# Substitutions in a nanobody directed at bacterial acylphosphatase

The target is a bacterial acylphosphatase: MKSHDPANNRPTTAIRVMISGRVQGVGFRYSTQQQAQQLGVCGWVRNRRDGTVEALFEGDAALVQDAVAWCHQGPAAAQVQTVETCRENPQQLSDFEILPTV

The starting nanobody, numbered sequentially along its chain, is: DVQLVESGGGLVQPGGSLRLSCAASGRTSSIYVMGWFRQAPGKEREFIGAIFKPSEEPYYAVSEKGRFTISRDNSKNTLYLQMNSLRPEDTAVYYCAADVNRPGGIRLSSLAYWGQGTLVTVSS

This is the structural model for those sequences.
Amino acid sequence: MKSHDPANNRPTTAIRVMISGRVQGVGFRYSTQQQAQQLGVCGWVRNRRDGTVEALFEGDAALVQDAVAWCHQGPAAAQVQTVETCRENPQQLSDFEILPTV
Amino acid sequence: DVQLVESGGGLVQPGGSLRLSCAASGRTSSIYVMGWFRQAPGKEREFIGAIFKPSEEPYYAVSEKGRFTISRDNSKNTLYLQMNSLRPEDTAVYYCAADVNRPGGIRLSSLAYWGQGTLVTVSS
């Protein structure tokens, strides 16, 4: 999603999340991408080999808040136990991608 | 149909503490998220934090500085907001809000059920 106008943006917020629970094999990455596109936030999502889902959300602070809040819900088949967050420096991302498992 | 009633607001001195309550009634078994918001005079409504049903861990607004604690009584349909180290800029009407599990996802900006609010005034 490239709907942002850089000339009108307030400082961009970047938040990385680590999501634990029954979160892999349940459509989490696809659903996260759909949510990010609907909200208009940029970033990425990936599985980790330790069983967690990791994502980075970048954009307007209020929209990033909604994206992080959605991670507490997840797709219908998920059972989210924890969502850990860390502030990051914005990377000026222009899209929301599904990245390879690490 | 869900009804939310806030209580516990009032006048408090700077540096003081206050505990707000939000009692839910009606179809409370369908509630998936409950949260706190506030609106100061002339300002936009501001998200404070929320608890989602599968997790007991509260999610707080990115701007939250750790002075507020959200908790839920598991034997009641009541959400609490403990506010410490209060400052005059915390003066606002505090709202409780809730929503049900929705297939398209819940948005904090558009929760379905709202209380009428409770006024907190922080002043000497």

All structures and changes in binding described here are computed predictions, unconfirmed by measurement.

## Ile106 to His

Replacing Ile106 with His in the binder's CDR3 loop is computed to be unfavorable. The isoleucine rests against target Gln73 and hydrogen-bonds to it through its own backbone. The histidine cannot be placed reliably, so its contacts offer no explanation. The starting design remains the incumbent.

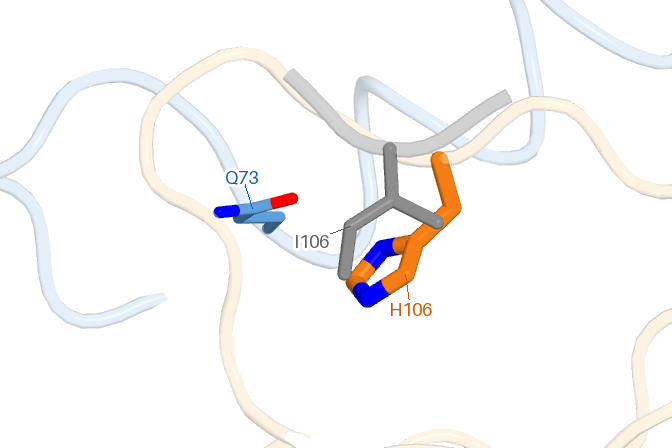
Ile106 to His beside target Gln73, with the old side chain gray, the new one orange and the target blue. In every panel, a dashed line is a polar contact in that particular model; the text goes by what most predictions agree on, which may be fewer bonds.

## Ile106 to Pro

With Ile106 changed to Pro, the nanobody is predicted to bind far worse. The modelled geometry is too uncertain to show what becomes of the contacts with target Gln73. Proline restricts the backbone and may distort the loop. Ile106 stays.

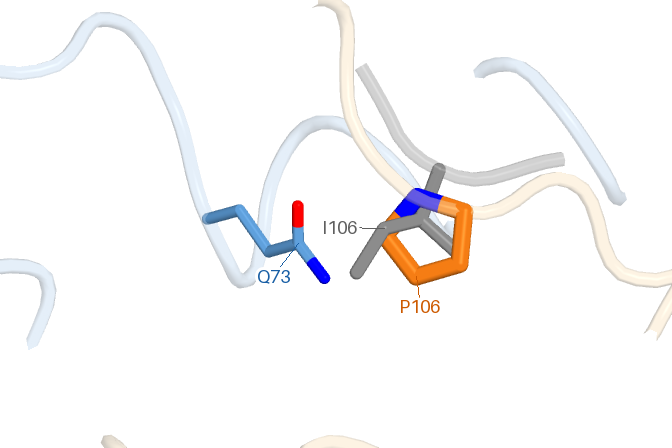
Ile106 to Pro, shown with target Gln73.

## Gly105 to Tyr

Substituting Tyr for Gly105 in CDR3 leaves predicted binding about level. Glycine only grazes target Gln35, Trp70 and Gln73, whereas tyrosine lies against Gln35 and Gln38. Binder Ile106 adds packing, and binder Arg107 gains a salt bridge to target Asp66 but loses its hydrogen bond to Gln35. These changes may offset one another, and the incumbent stands.

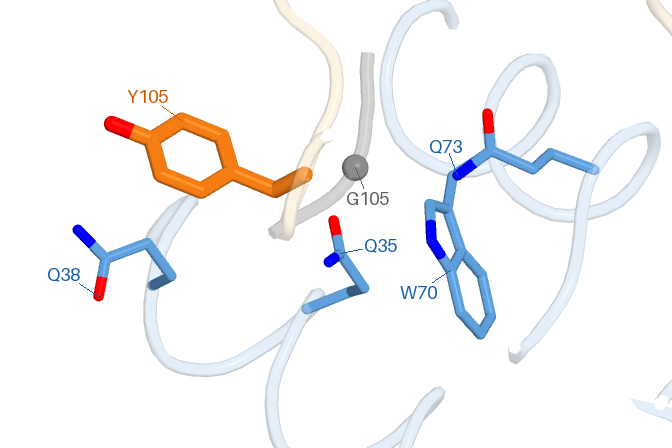
Gly105 to Tyr among target Gln35, Gln38, Trp70 and Gln73.

## Arg102 to Pro

Arg102 to Pro, also in CDR3, is computed to be roughly neutral. The arginine's backbone hydrogen bond to target Gln73 gives way to a glancing contact, while binder Leu108 settles against target Gln65. That bond may be dispensable or compensated. The substitution is not retained.

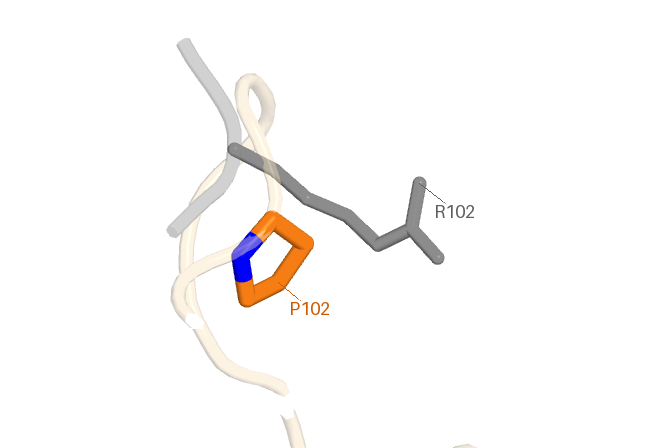
Arg102 to Pro, with no target residue near enough to draw.

## Glu57 to Thr

When Glu57 in CDR2 becomes Thr, the modelled interaction gets stronger. Glutamate brushes target Thr82, and threonine makes similarly faint contact with His72, Gln81 and Thr82, so the contacts explain little. A shorter, uncharged, β-branched residue may sit more comfortably beside this target strand. The Thr57 variant becomes the incumbent.

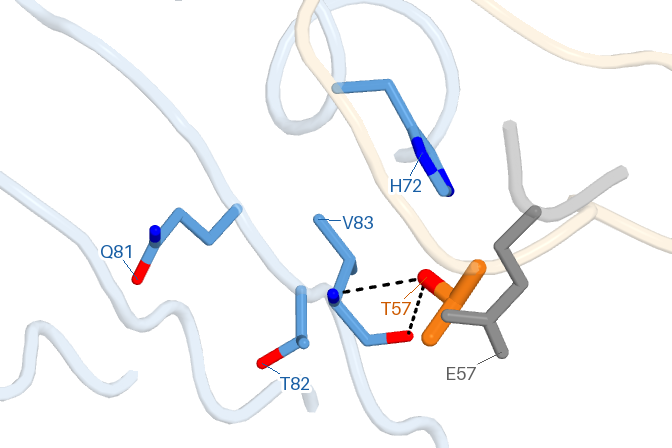
Glu57 to Thr near target His72, Gln81, Thr82 and Val83.

## Ser55 to Val

The CDR2 substitution Ser55 to Val comes out behind in the prediction. Serine hydrogen-bonds to target His72 and the backbone of Gln81; valine, lacking a hydroxyl, simply leans on Gln81. In this loop context, the lost bonds seem to outweigh a new one between binder Ser109 and target Asp66. The incumbent is unchanged.

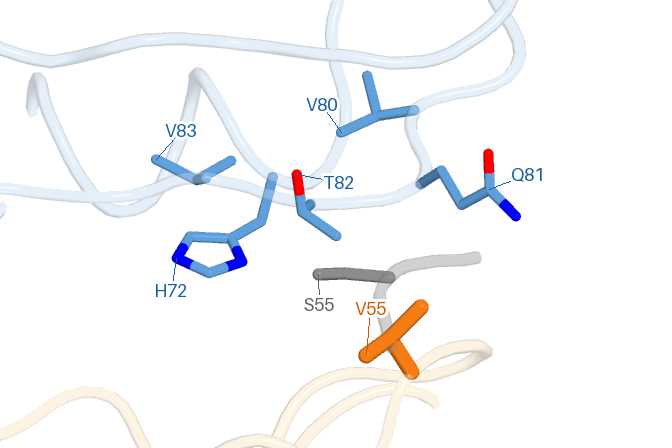
Ser55 to Val with target His72 and Val80 through Val83.

## Ser110 to Gly

Changing Ser110 to Gly makes no appreciable difference to predicted binding. Neither residue holds a lasting contact with the target from this CDR3 position, which fits the result. Ser110 is kept.

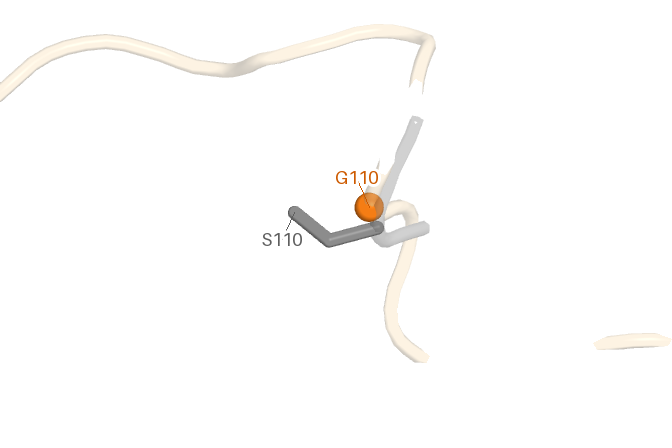
Ser110 to Gly, with no target residue within drawing range.

## Ile106 to Leu

The trial of Ile106 to Leu yields a design predicted to bind worse. Leucine meets target Ala69 but gives up the backbone hydrogen bond to Gln73. Binder Gly104 and Arg107 lose their bonds to target Gln35, although the backbone of binder Val62 gains one to target Gln65. Moving the side chain's branch point may shift CDR3, and the variant is set aside.

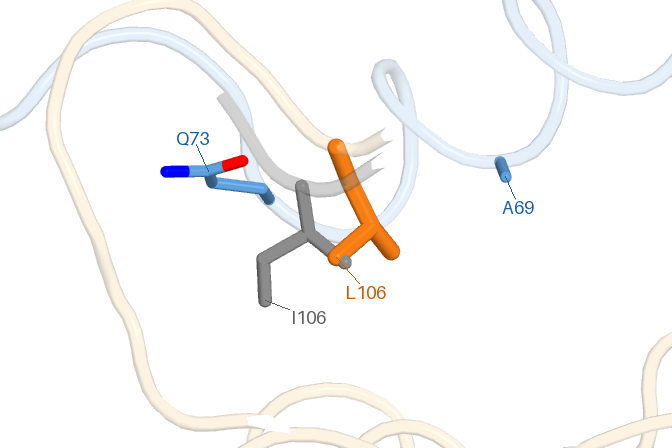
Ile106 to Leu beside target Ala69 and Gln73.

## Ile106 to Tyr

Ile106 to Tyr comes out ahead in the prediction. The contacts do not explain why: tyrosine only skims target Asp66 and Gln73, the backbone bond to Gln73 disappears, and binder Arg107 loses its bond to target Gln35. Since histidine fares poorly, a ring alone appears insufficient. Tyr106 joins Thr57 in the incumbent.

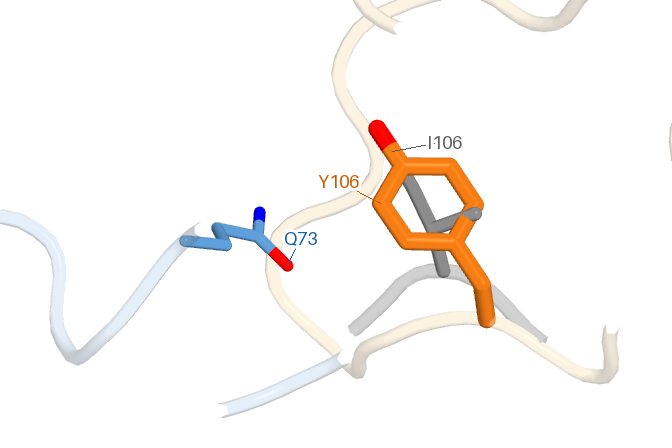
Ile106 to Tyr next to target Gln73.

## Gly104 to Tyr

On changing Gly104 to Tyr in CDR3, the modelled interaction gets much weaker. Glycine's backbone hydrogen bond to target Gln35 is replaced by marginal contact with Gln35, Trp70 and Gln73. CDR2 also suffers: Ser55 loses its bond to target His72, Glu56 its backbone pairing with target Gln81, and Thr57 its packing against target Thr82. Such distant losses suggest that the bulky ring displaces the nanobody. Gly104 is retained.

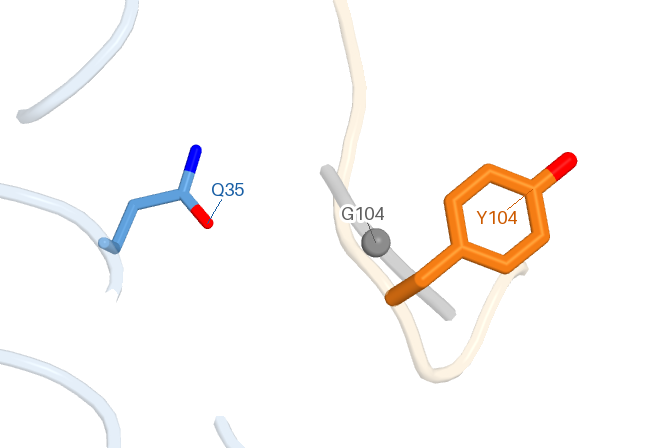
Gly104 to Tyr, shown with target Gln35.

## Pro54 to Gly and Ser55 to Val

Together, Pro54 to Gly and Ser55 to Val are computed to be strongly favorable. Proline lightly touches target His72, Val80 and Gln81, and glycine only Val80. Valine gives up serine's hydrogen bonds but nestles against target His72 and Val80, while binder Glu56 gains packing with target Gln81 and Thr82.

A more flexible CDR2 may let valine find a fit unavailable beside proline. However, Gly54 is not tested alone, and the earlier valine trial lacks Tyr106, so the gain belongs to the pair in this background. Both substitutions enter the incumbent.

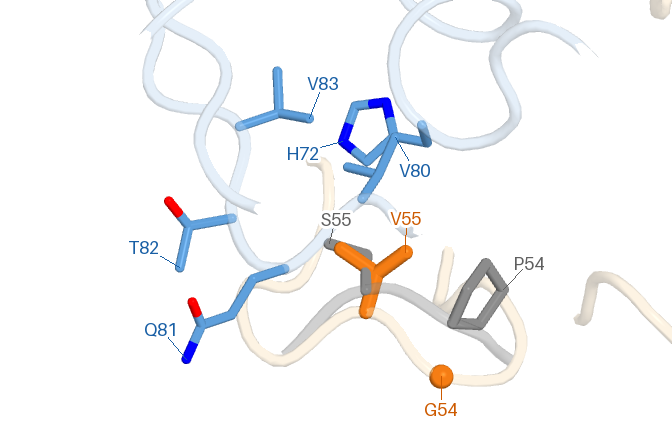
Pro54 to Gly and Ser55 to Val alongside target His72 and Val80 through Val83.

## Pro103 to Val

With Pro103 changed to Val in CDR3, the design is predicted to bind worse. Proline grazes target Gln35, Trp70 and Gln73, and valine only Gln73. Binder Asn101 and Gly104 lose their hydrogen bonds to target Gln73 and Gln35, respectively, despite added packing by binder Phe47 and Tyr106. Proline may hold its neighbors in position, and it stays.

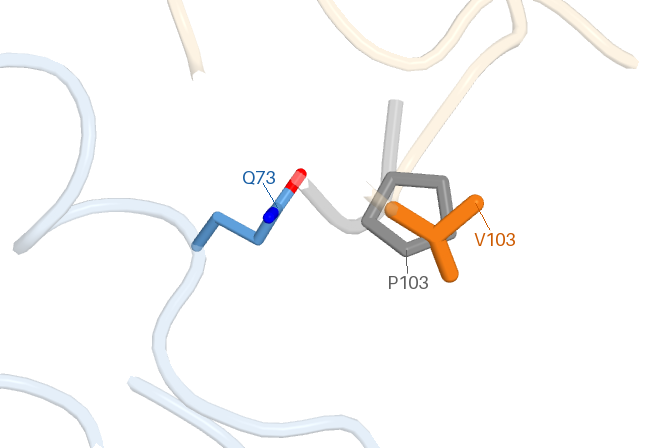
Pro103 to Val near target Gln73.

## Asn101 to Ala and Arg107 to Val

Combining Asn101 to Ala with Arg107 to Val in CDR3 gives an approximate tie in the prediction. Alanine loses the hydrogen bond to target Gln73, and valine trades arginine's packing against target Leu39 for slight contact with Asp66. Binder Tyr106 now bonds to and rests on target Gln73, perhaps compensating. The individual effects are unresolved, and neither substitution is kept.

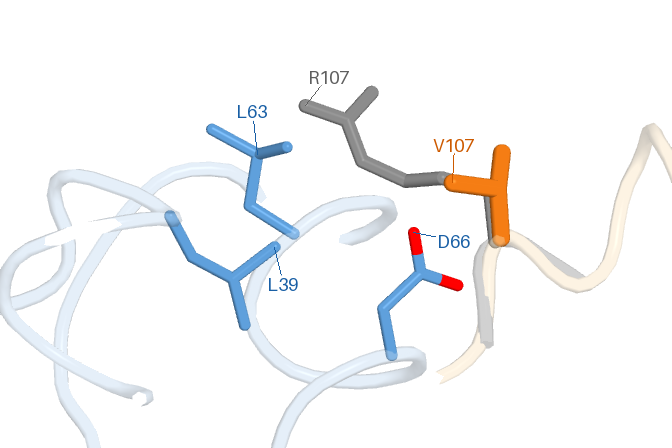
Arg107 to Val with target Leu39, Leu63 and Asp66.

## Phe52 to Gln and Tyr59 to His

The CDR2 pair Phe52 to Gln and Tyr59 to His comes out far behind in the prediction. The original rings together cover Val68, Ala69 and His72 on a target helix. Glutamine leaves Ala69, contacting His72 and Gln73 and bonding to the His72 backbone. The new histidine keeps tyrosine's packing but loses its bond to the backbone of target Gln65.

Binder Tyr32, Asn101 and Arg102 also lose their hold on target Gln73. Large aromatic faces probably suit this helix better than smaller polar groups, although neither substitution can be blamed separately. The incumbent stands.

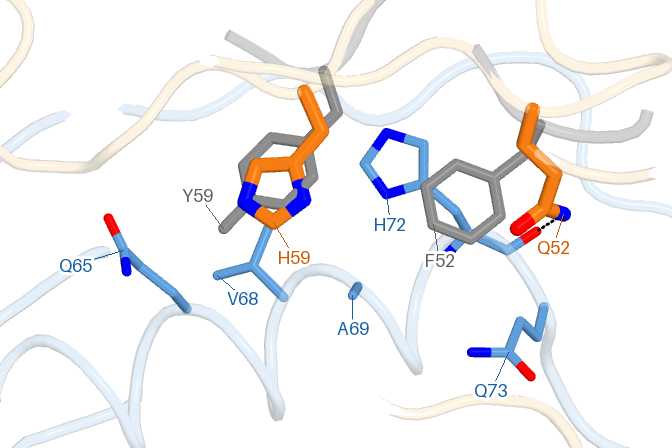
Phe52 to Gln and Tyr59 to His with target Gln65, Val68, Ala69, His72 and Gln73.

## Tyr32 to Asp

Predicted binding holds about steady when Tyr32 in CDR1 becomes Asp. Tyrosine lies against target Gln73, which aspartate scarcely reaches. Binder Asn101, Arg102 and Gly104 lose hydrogen bonds, while Phe47 and Tyr106 gain packing and Arg107 bonds to target Gln35. The interface appears to redistribute its contacts, and Tyr32 remains.

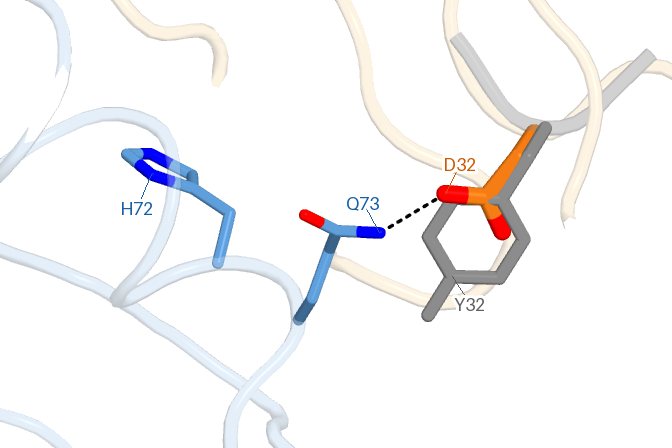
Tyr32 to Asp beside target His72 and Gln73.

## Pro103 to Ser and Arg107 to Leu

Pro103 to Ser with Arg107 to Leu is computed to be unfavorable. Serine loses proline's light contacts, and leucine sits against target Asp66 instead of Leu39. A looser CDR3 would fit the earlier result at position 103, but the two effects cannot be separated. Neither is carried forward.

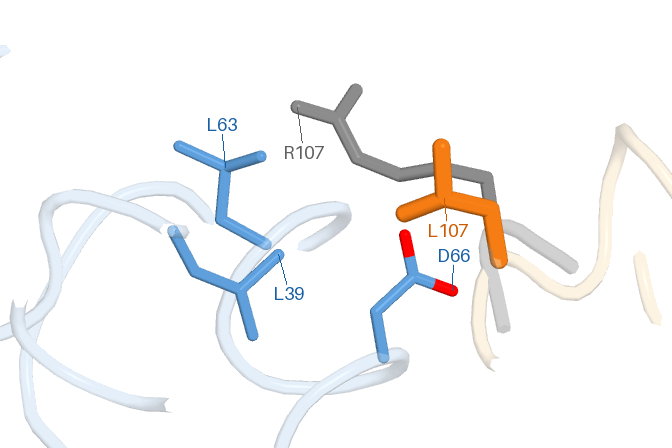
Arg107 to Leu among target Leu39, Leu63 and Asp66.

## The final design and what the target favors

The best design combines Pro54 to Gly, Ser55 to Val, Glu57 to Thr and Ile106 to Tyr. It has a confidently modelled interface and is predicted to bind far better than the start.

Its sequence is: DVQLVESGGGLVQPGGSLRLSCAASGRTSSIYVMGWFRQAPGKEREFIGAIFKGVETPYYAVSEKGRFTISRDNSKNTLYLQMNSLRPEDTAVYYCAADVNRPGGYRLSSLAYWGQGTLVTVSS

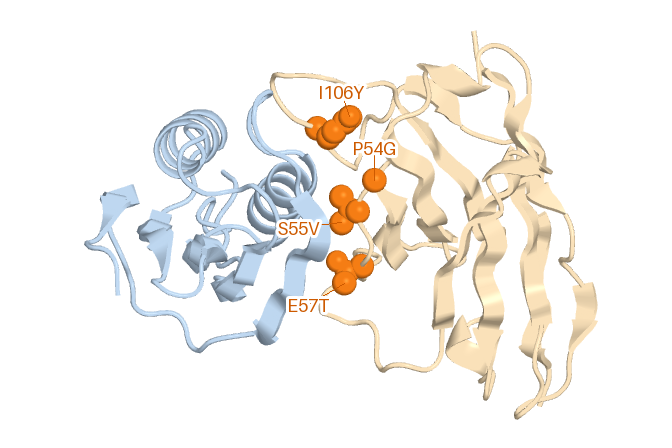
The final complex, with the target pale blue, the binder pale orange and side chains that differ from the start as orange spheres.

The predictions favor a binder that covers the target helix from Gln65 to Gln73 and engages the strand from Val80 to Val83. In CDR2, this means aromatic Phe52 and Tyr59 on the helix, and flexible Gly54 paired with nonpolar Val55 near target His72 and Val80. Binder Glu56 pairs its backbone with target Gln81, while small, neutral Thr57 contacts target Thr82 and bonds to the backbone of Val83.

In CDR3, they favor Pro103, a compact Gly104 bonded to target Gln35, and Tyr106 over Ile, Leu, His or Pro. Binder Leu108, never varied, contacts target Gln65, Asp66 and Ala69. Binder positions 32, 102, 105 and 110 tolerate the substitutions tried, as does the Ala101 and Val107 pair.

The predictions argue most strongly against Tyr104, Pro106 and replacing both Phe52 and Tyr59 with smaller polar residues. They also disfavor replacing Pro103, and introducing Val55 while Pro54 remains.